Side chains at a minibinder interface with phosphatidylethanolamine-binding protein

The target was a phosphatidylethanolamine-binding protein from Hyphomicrobiales, or possibly one domain of it. Its sequence: MTSRLCIAALVLFGFATQASAFEISSPSVSNGKWDDKYLGDEAGGCTGKSVSIALTWKDPPAGTKSYALTMFDPDAGGGKGFWHWLAWNIPASAKGLPEGAGSKGGKGLPKGTVLGTGGIGRAGYFGPCPPPGSGTHHYVFTLYALGQAKLRTPANPSPDMVSVAAKSQALGEASVTYTYGR

The binder was a helical minibinder of 94 residues. Its starting sequence: MSMDEIEEIMSAIEKVLAATDNELAKEIARALLDVLRTIAEEGLRAVSEEEFERLERLIKELKRRTKDDDQLQDFVEFLSDVFDYLRSKVRAAR

Structure prediction before any mutation:
Amino acid sequence: MTSRLCIAALVLFGFATQASAFEISSPSVSNGKWDDKYLGDEAGGCTGKSVSIALTWKDPPAGTKSYALTMFDPDAGGGKGFWHWLAWNIPASAKGLPEGAGSKGGKGLPKGTVLGTGGIGRAGYFGPCPPPGSGTHHYVFTLYALGQAKLRTPANPSPDMVSVAAKSQALGEASVTYTYGR
Amino acid sequence: MSMDEIEEIMSAIEKVLAATDNELAKEIARALLDVLRTIAEEGLRAVSEEEFERLERLIKELKRRTKDDDQLQDFVEFLSDVFDYLRSKVRAAR
Repeated sequence: MTSRLCIAALVLFGFATQASAFEISSPSVSNGKWDDKYLGDEAGGCTGKSVSIALTWKDPPAGTKSYALTMFDPDAGGGKGFWHWLAWNIPASAKGLPEGAGSKGGKGLPKGTVLGTGGIGRAGYFGPCPPPGSGTHHYVFTLYALGQAKLRTPANPSPDMVSVAAKSQALGEASVTYTYGR
Repeated sequence: MSMDEIEEIMSAIEKVLAATDNELAKEIARALLDVLRTIAEEGLRAVSEEEFERLERLIKELKRRTKDDDQLQDFVEFLSDVFDYLRSKVRAAR
């Protein structure tokens, strides 16, 4: 009688499954500190270099054919927010974006990737540049996994059109928030 | 659906509404804004399937009328994708 209960218990414990999730993170700012090179440059009246942070991601939904990425600060613009980075048509083979890939003259941008024009008025990454004394800002990075190679958008889309198109077409999304204030 | 998500979608649709002179596209955009207001005020379960059936018919008609207008087609596809997304969210809540 005792041996049959032990066998059933061992079988149940021996087949525990592990769940995985679509995740995004940055090795550049994972310690909660922004090196000056990642911060906004003179276009926003700041002294950084707008070198885009590195991003890594894992476990996208099955059937992912491309990605779209947004970086948004909801604490800016009197509550309207500010778009710091938009990129889309990132190929399914990408496991991340290397440091600087989203910046002018940067290396390692995956072929076919489109860099959108954000709130600062230029294509590509613009780093954190919050007004001094405005408190802690939240920089939300969202990665949308799409079931097709190209994002469907109107021509010359606004940042919010890109974000909504990516959201409405996504198989799944992953996000991470990093903070900065001065 | 969070209020931040609803507001983001409404802002994008308002830009479509401001960018086109096509009256059927405007009717579809306004109807989607009304769906979003209903979601914001009363929740996903408050949106009727009859409203989605009406919107689907309007979108199909707009696609037919505009097949040769590349710029307008881009807006039509955007509205269609938003419609499908909202309908999926509402149906999943039931």

The site comprised a target loop from R152 to N156, a helical stretch from D160 to Q169, and W83 on a strand. Every verdict on binding here came from assessing predicted structures, so contacts and outcomes alike were computed rather than measured.

The starting binder presented helix 1 mainly to target D160, V164 and K167. On helix 4, binder F78 lay against a nonpolar patch of target P154, M161, V164 and A165. Each step introduced mutations into the incumbent, the best design up to that point.

The first step changed binder helix 4: D to M at position 74, F to V at 75 and F to M at 78. The predicted effect on affinity was strongly detrimental. All three original residues had touched target P154, and the variant could not be placed reliably. Losing two aromatic rings plausibly weakened the nonpolar packing, though no single mutation could be blamed.

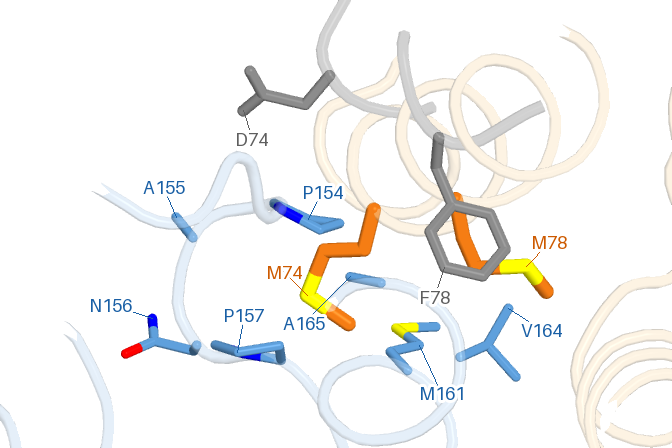
F to M at 78 and D to M at 74 near target P154 and M161, with old side chains gray, new ones orange and target residues blue. Only one of the repeated predictions is pictured each time, with dashes for its possible hydrogen bonds; the text goes by what most predictions agree on, which may be fewer bonds.

The second step made E to Y at position 8, F to V at 78 and V to L at 82. This yielded a binder predicted to grip far less firmly than the incumbent. Binder E8 had hydrogen-bonded to target S163, while binder V82 only grazed target V164 and S168. No trustworthy new contacts emerged, but valine was probably too short to cover the patch beneath binder F78.

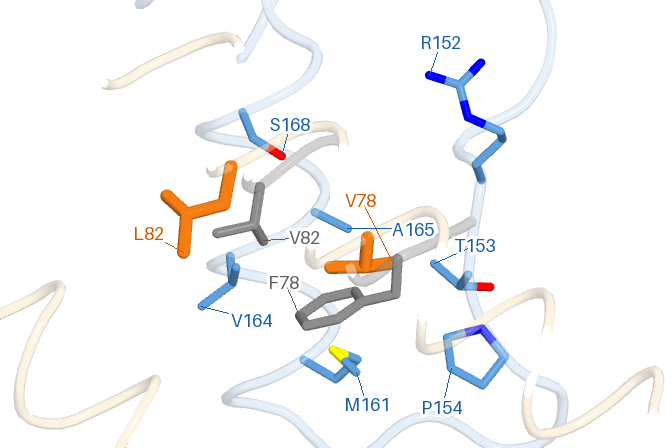
F to V at 78 and V to L at 82, with target M161, V164 and S168.

The third variant carried E to T at position 8, S to N at 11 and D to W at 81. Its computed binding was judged far worse. In the incumbent these residues had hydrogen-bonded to target S163, D160 and Q169 respectively, and the aspartate also formed a salt bridge with target R152. Disturbing several polar links together may have been costly, although the variant's placement was too uncertain to tell.

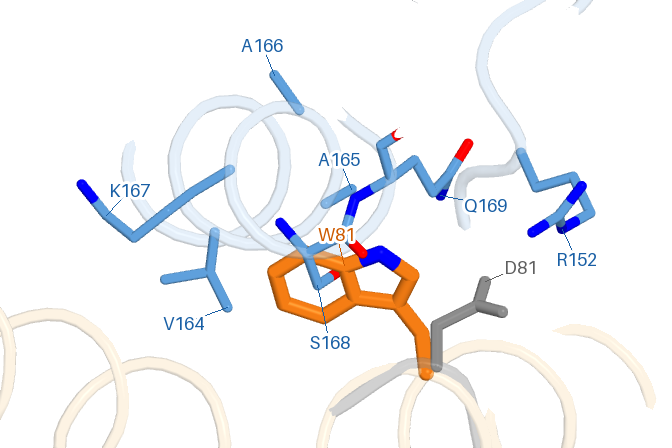
D to W at 81, overlaid on the incumbent's pose, near target R152 and Q169.

The fourth step brought E to Y at position 8, S to R at 11 and Y to G at 85. The expected effect on affinity was very harmful. Binder Y8 kept the hydrogen bond to target S163, but binder R11 found no steady partner where serine had bonded to target D160. Glycine retained little of the old tyrosine's packing against target K167 and S168, and may also have destabilized helix 4.

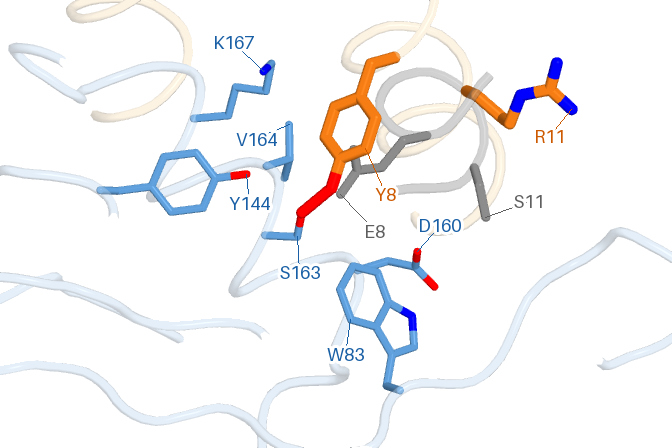
E to Y at 8 and S to R at 11, with target D160, S163 and K167.

The fifth step combined A to L at position 12, D to F at 74 and Y to Q at 85. The modelled grip was much less firm. Binder A12 had nestled against target D160, M161 and V164, so leucine may have crowded that spot, while glutamine removed the ring beside target K167. Without a dependable pose, both explanations remained inferences.

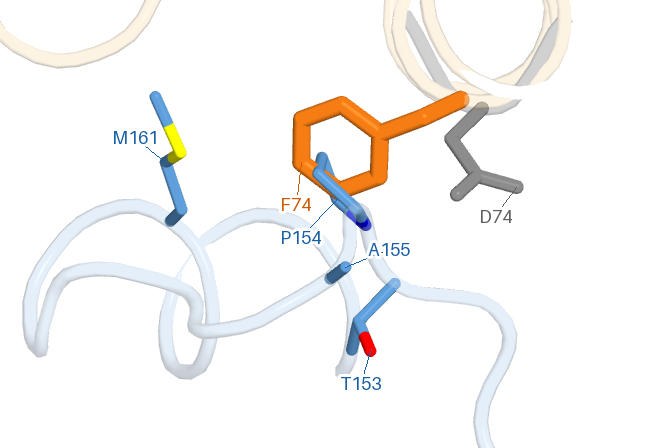
D to F at 74, superposed on the incumbent's pose, near target P154.

The sixth variant again had A to L at position 12, now with D to E at 74 and D to T at 81. Its predicted binding was judged much poorer, and its placement was unresolved. Crowding by leucine was again a possible cause, and neutral threonine could not reproduce the salt bridge to target R152.

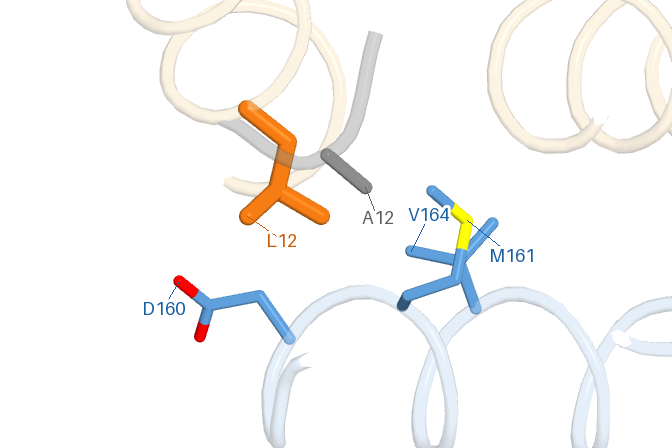
A to L at 12, with target D160, M161 and V164.

The seventh step made I to L at position 9, D to M at 74 and D to T at 81. The computed effect on affinity was severely detrimental. The original residues had met target V164, P154 and R152 respectively. Altered branching and the loss of two negative charges might have mattered, but no reliable complex was available to explain the result.

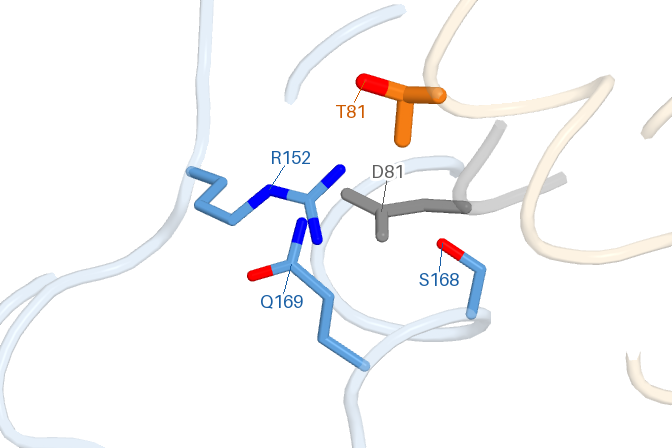
D to T at 81, beside target R152, S168 and Q169.

The eighth step made L to F at position 79 and F to A at 83, both on helix 4. This yielded a binder predicted to grip more firmly, and it became the incumbent. Neither position touched the target steadily, before or after, though binder V16 gained packing against target M161. Repacking within the binder may have adjusted its helices, but direct contacts did not explain the gain. Both mutations were carried forward.

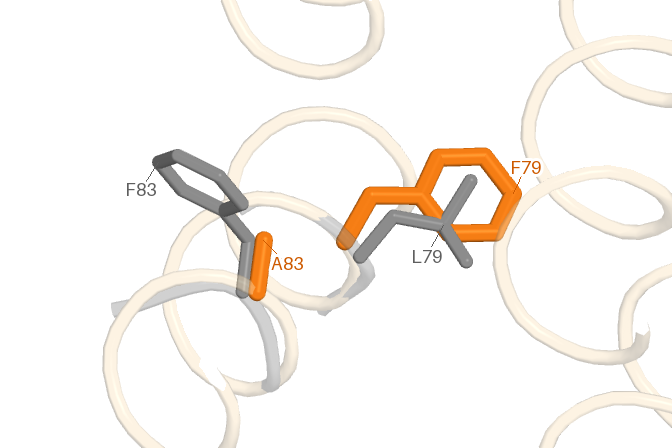
L to F at 79 and F to A at 83, with no target residue close enough to draw.

The ninth variant had F to L at position 75 and Y to E at 85. Its modelled binding was judged far worse than the new incumbent's. Leucine only brushed target P154, where phenylalanine had packed. Glutamate hydrogen-bonded to target S168 but lost the contact with target K167, despite their opposite charges. The new bond apparently could not compensate for two lost aromatic surfaces.

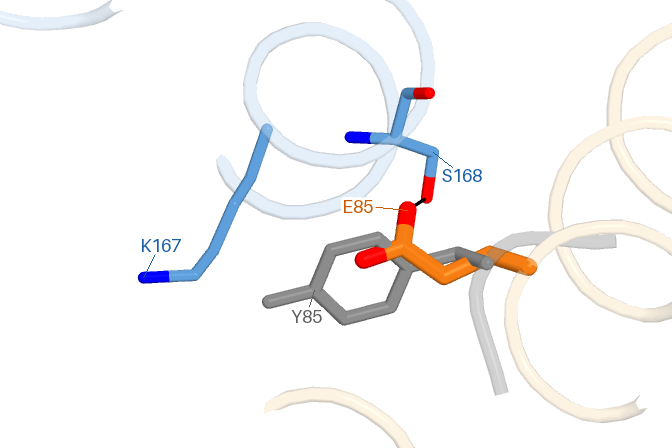
Y to E at 85, with target K167 and S168.

The tenth step introduced E to R at position 8, F to N at 78 and D to W at 81. Predicted affinity suffered greatly, and the binder shifted. Binder R8 formed a salt bridge with target D160, and binder W81 left target R152 for the nonpolar patch. Binder N78 kept only target P154, suggesting that a small polar side chain suited this surface poorly.

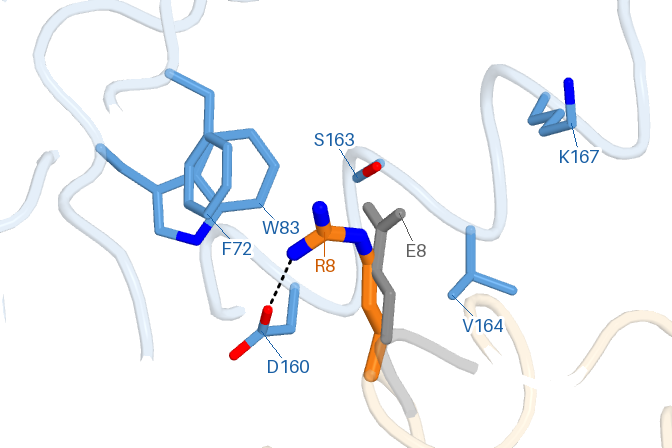
E to R at 8, with target F72, W83, D160 and V164.

The eleventh step made E to M at position 5, E to N at 8 and D to Y at 74. The resulting binder was expected to hold far less firmly. The three acids had contacted target K167, S163 and P154 respectively. Their charge or shape may have helped orient the helices, but the variant had no credible pose to examine.

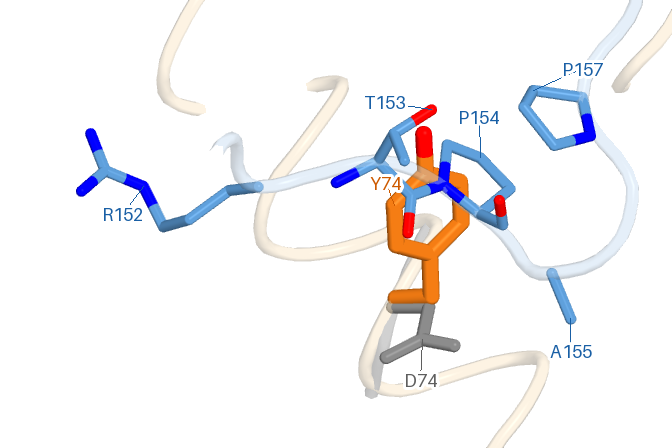
D to Y at 74, laid onto the incumbent's pose, near target P154 and A155.

The twelfth variant paired A to R at position 12 with D to Q at 81. Its computed binding was rated much worse. The new contacts were uncertain, but arginine was probably too large for alanine's place against target M161 and V164, and glutamine lacked the charge that had paired with target R152.

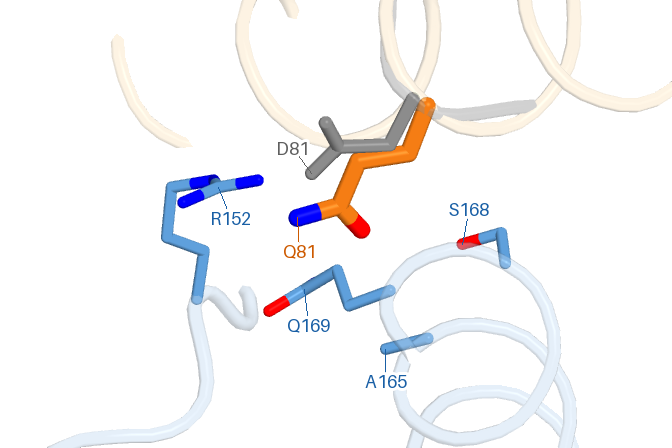
D to Q at 81, overlaid on the incumbent's pose, near target R152 and Q169.

The thirteenth step made E to Y at position 5 and D to N at 74. The modelled effect on affinity was sharply negative. Tyrosine still lay against target K167, whereas asparagine only skimmed target T153, P154 and A155, weakening the aspartate's former contact with the proline. Removing two acids near a site bearing lysine and arginine may also have reduced attraction.

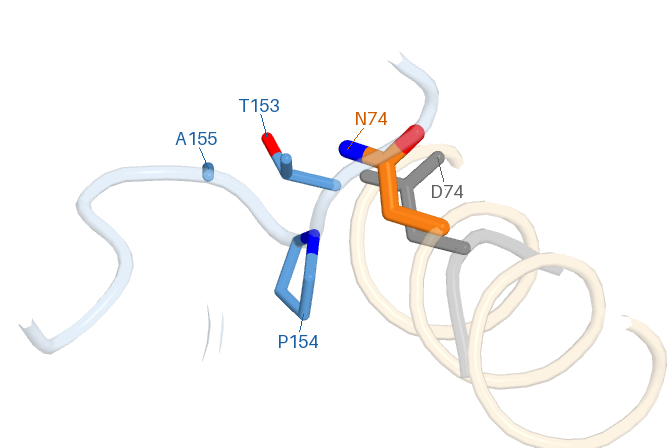
D to N at 74, with target T153, P154 and A155.

The fourteenth step combined I to N at position 9, K to W at 15 and D to E at 81. The predicted grip was far weaker, with no settled placement. Tryptophan could not preserve the salt bridge from binder K15 to target D160. Asparagine put a polar group where isoleucine had met target V164, and glutamate lengthened the acid facing target R152. Any of these might have contributed.

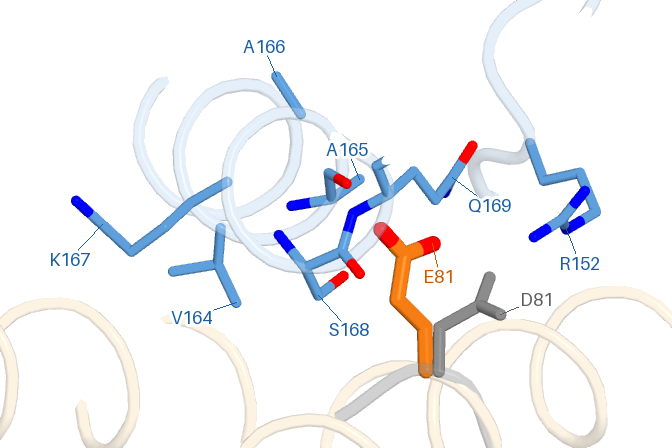
D to E at 81, superposed on the incumbent's pose, near target R152 and Q169.

The fifteenth variant carried I to T at position 9, V to A at 76 and D to I at 81. Its predicted binding was judged better, and all three were kept. Binder T9 touched target V164 more lightly, and position 76 still had no steady contact. Binder I81 traded the salt bridge for packing against target R152, T153 and A165, plausibly using the nonpolar part of the arginine. Binder D74 gained a hydrogen bond to the target N156 backbone and binder F75 reached target M161, while helix 1 lost some contacts. Helix 4 may have seated better, but no mutation's contribution was isolated.

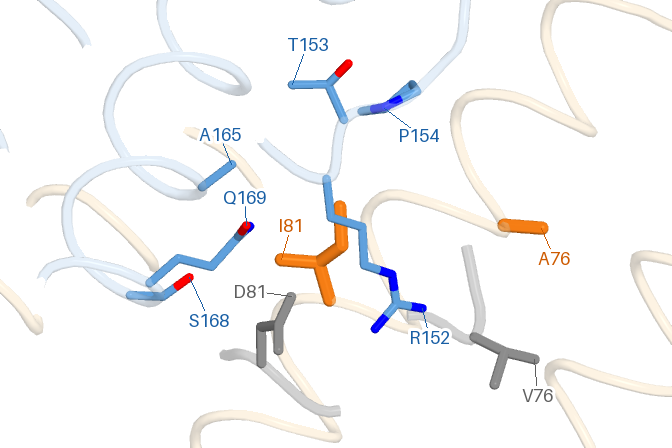
D to I at 81 and V to A at 76, with target R152, T153 and A165.

This was the best design overall, predicted to bind far better than the start, and it carried binder T9, A76, F79, I81 and A83. Its sequence: MSMDEIEETMSAIEKVLAATDNELAKEIARALLDVLRTIAEEGLRAVSEEEFERLERLIKELKRRTKDDDQLQDFAEFFSIVADYLRSKVRAAR

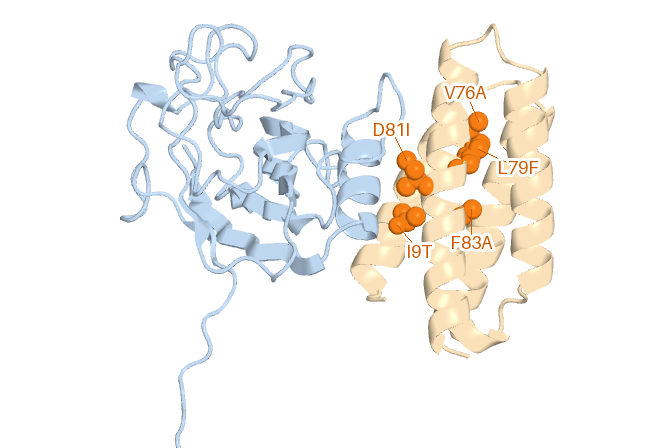
The final complex, with target pale blue, binder pale orange and side chains differing from the start as orange spheres.

The predictions favored a nonpolar center: aromatic binder F75 and F78 against target M161, with the latter also covering target V164, and binder I81 against target A165. Around it, binder D74 hydrogen-bonded to the target loop backbone, binder E77 and D84 paired with target R152, and binder Y85 rested on target S168. On helix 1, the favored design set binder E5 beside target K167, binder E8 against target S163 and binder K15 opposite target D160.

Because mutations always came in groups, the cautions remained tentative. The predictions disfavored variants that enlarged binder position 12, removed the aromatic rings at 75, 78 or 85, or replaced the acids at 5, 8 or 74. Position 81 did not require a charge, since isoleucine served there in the best combination.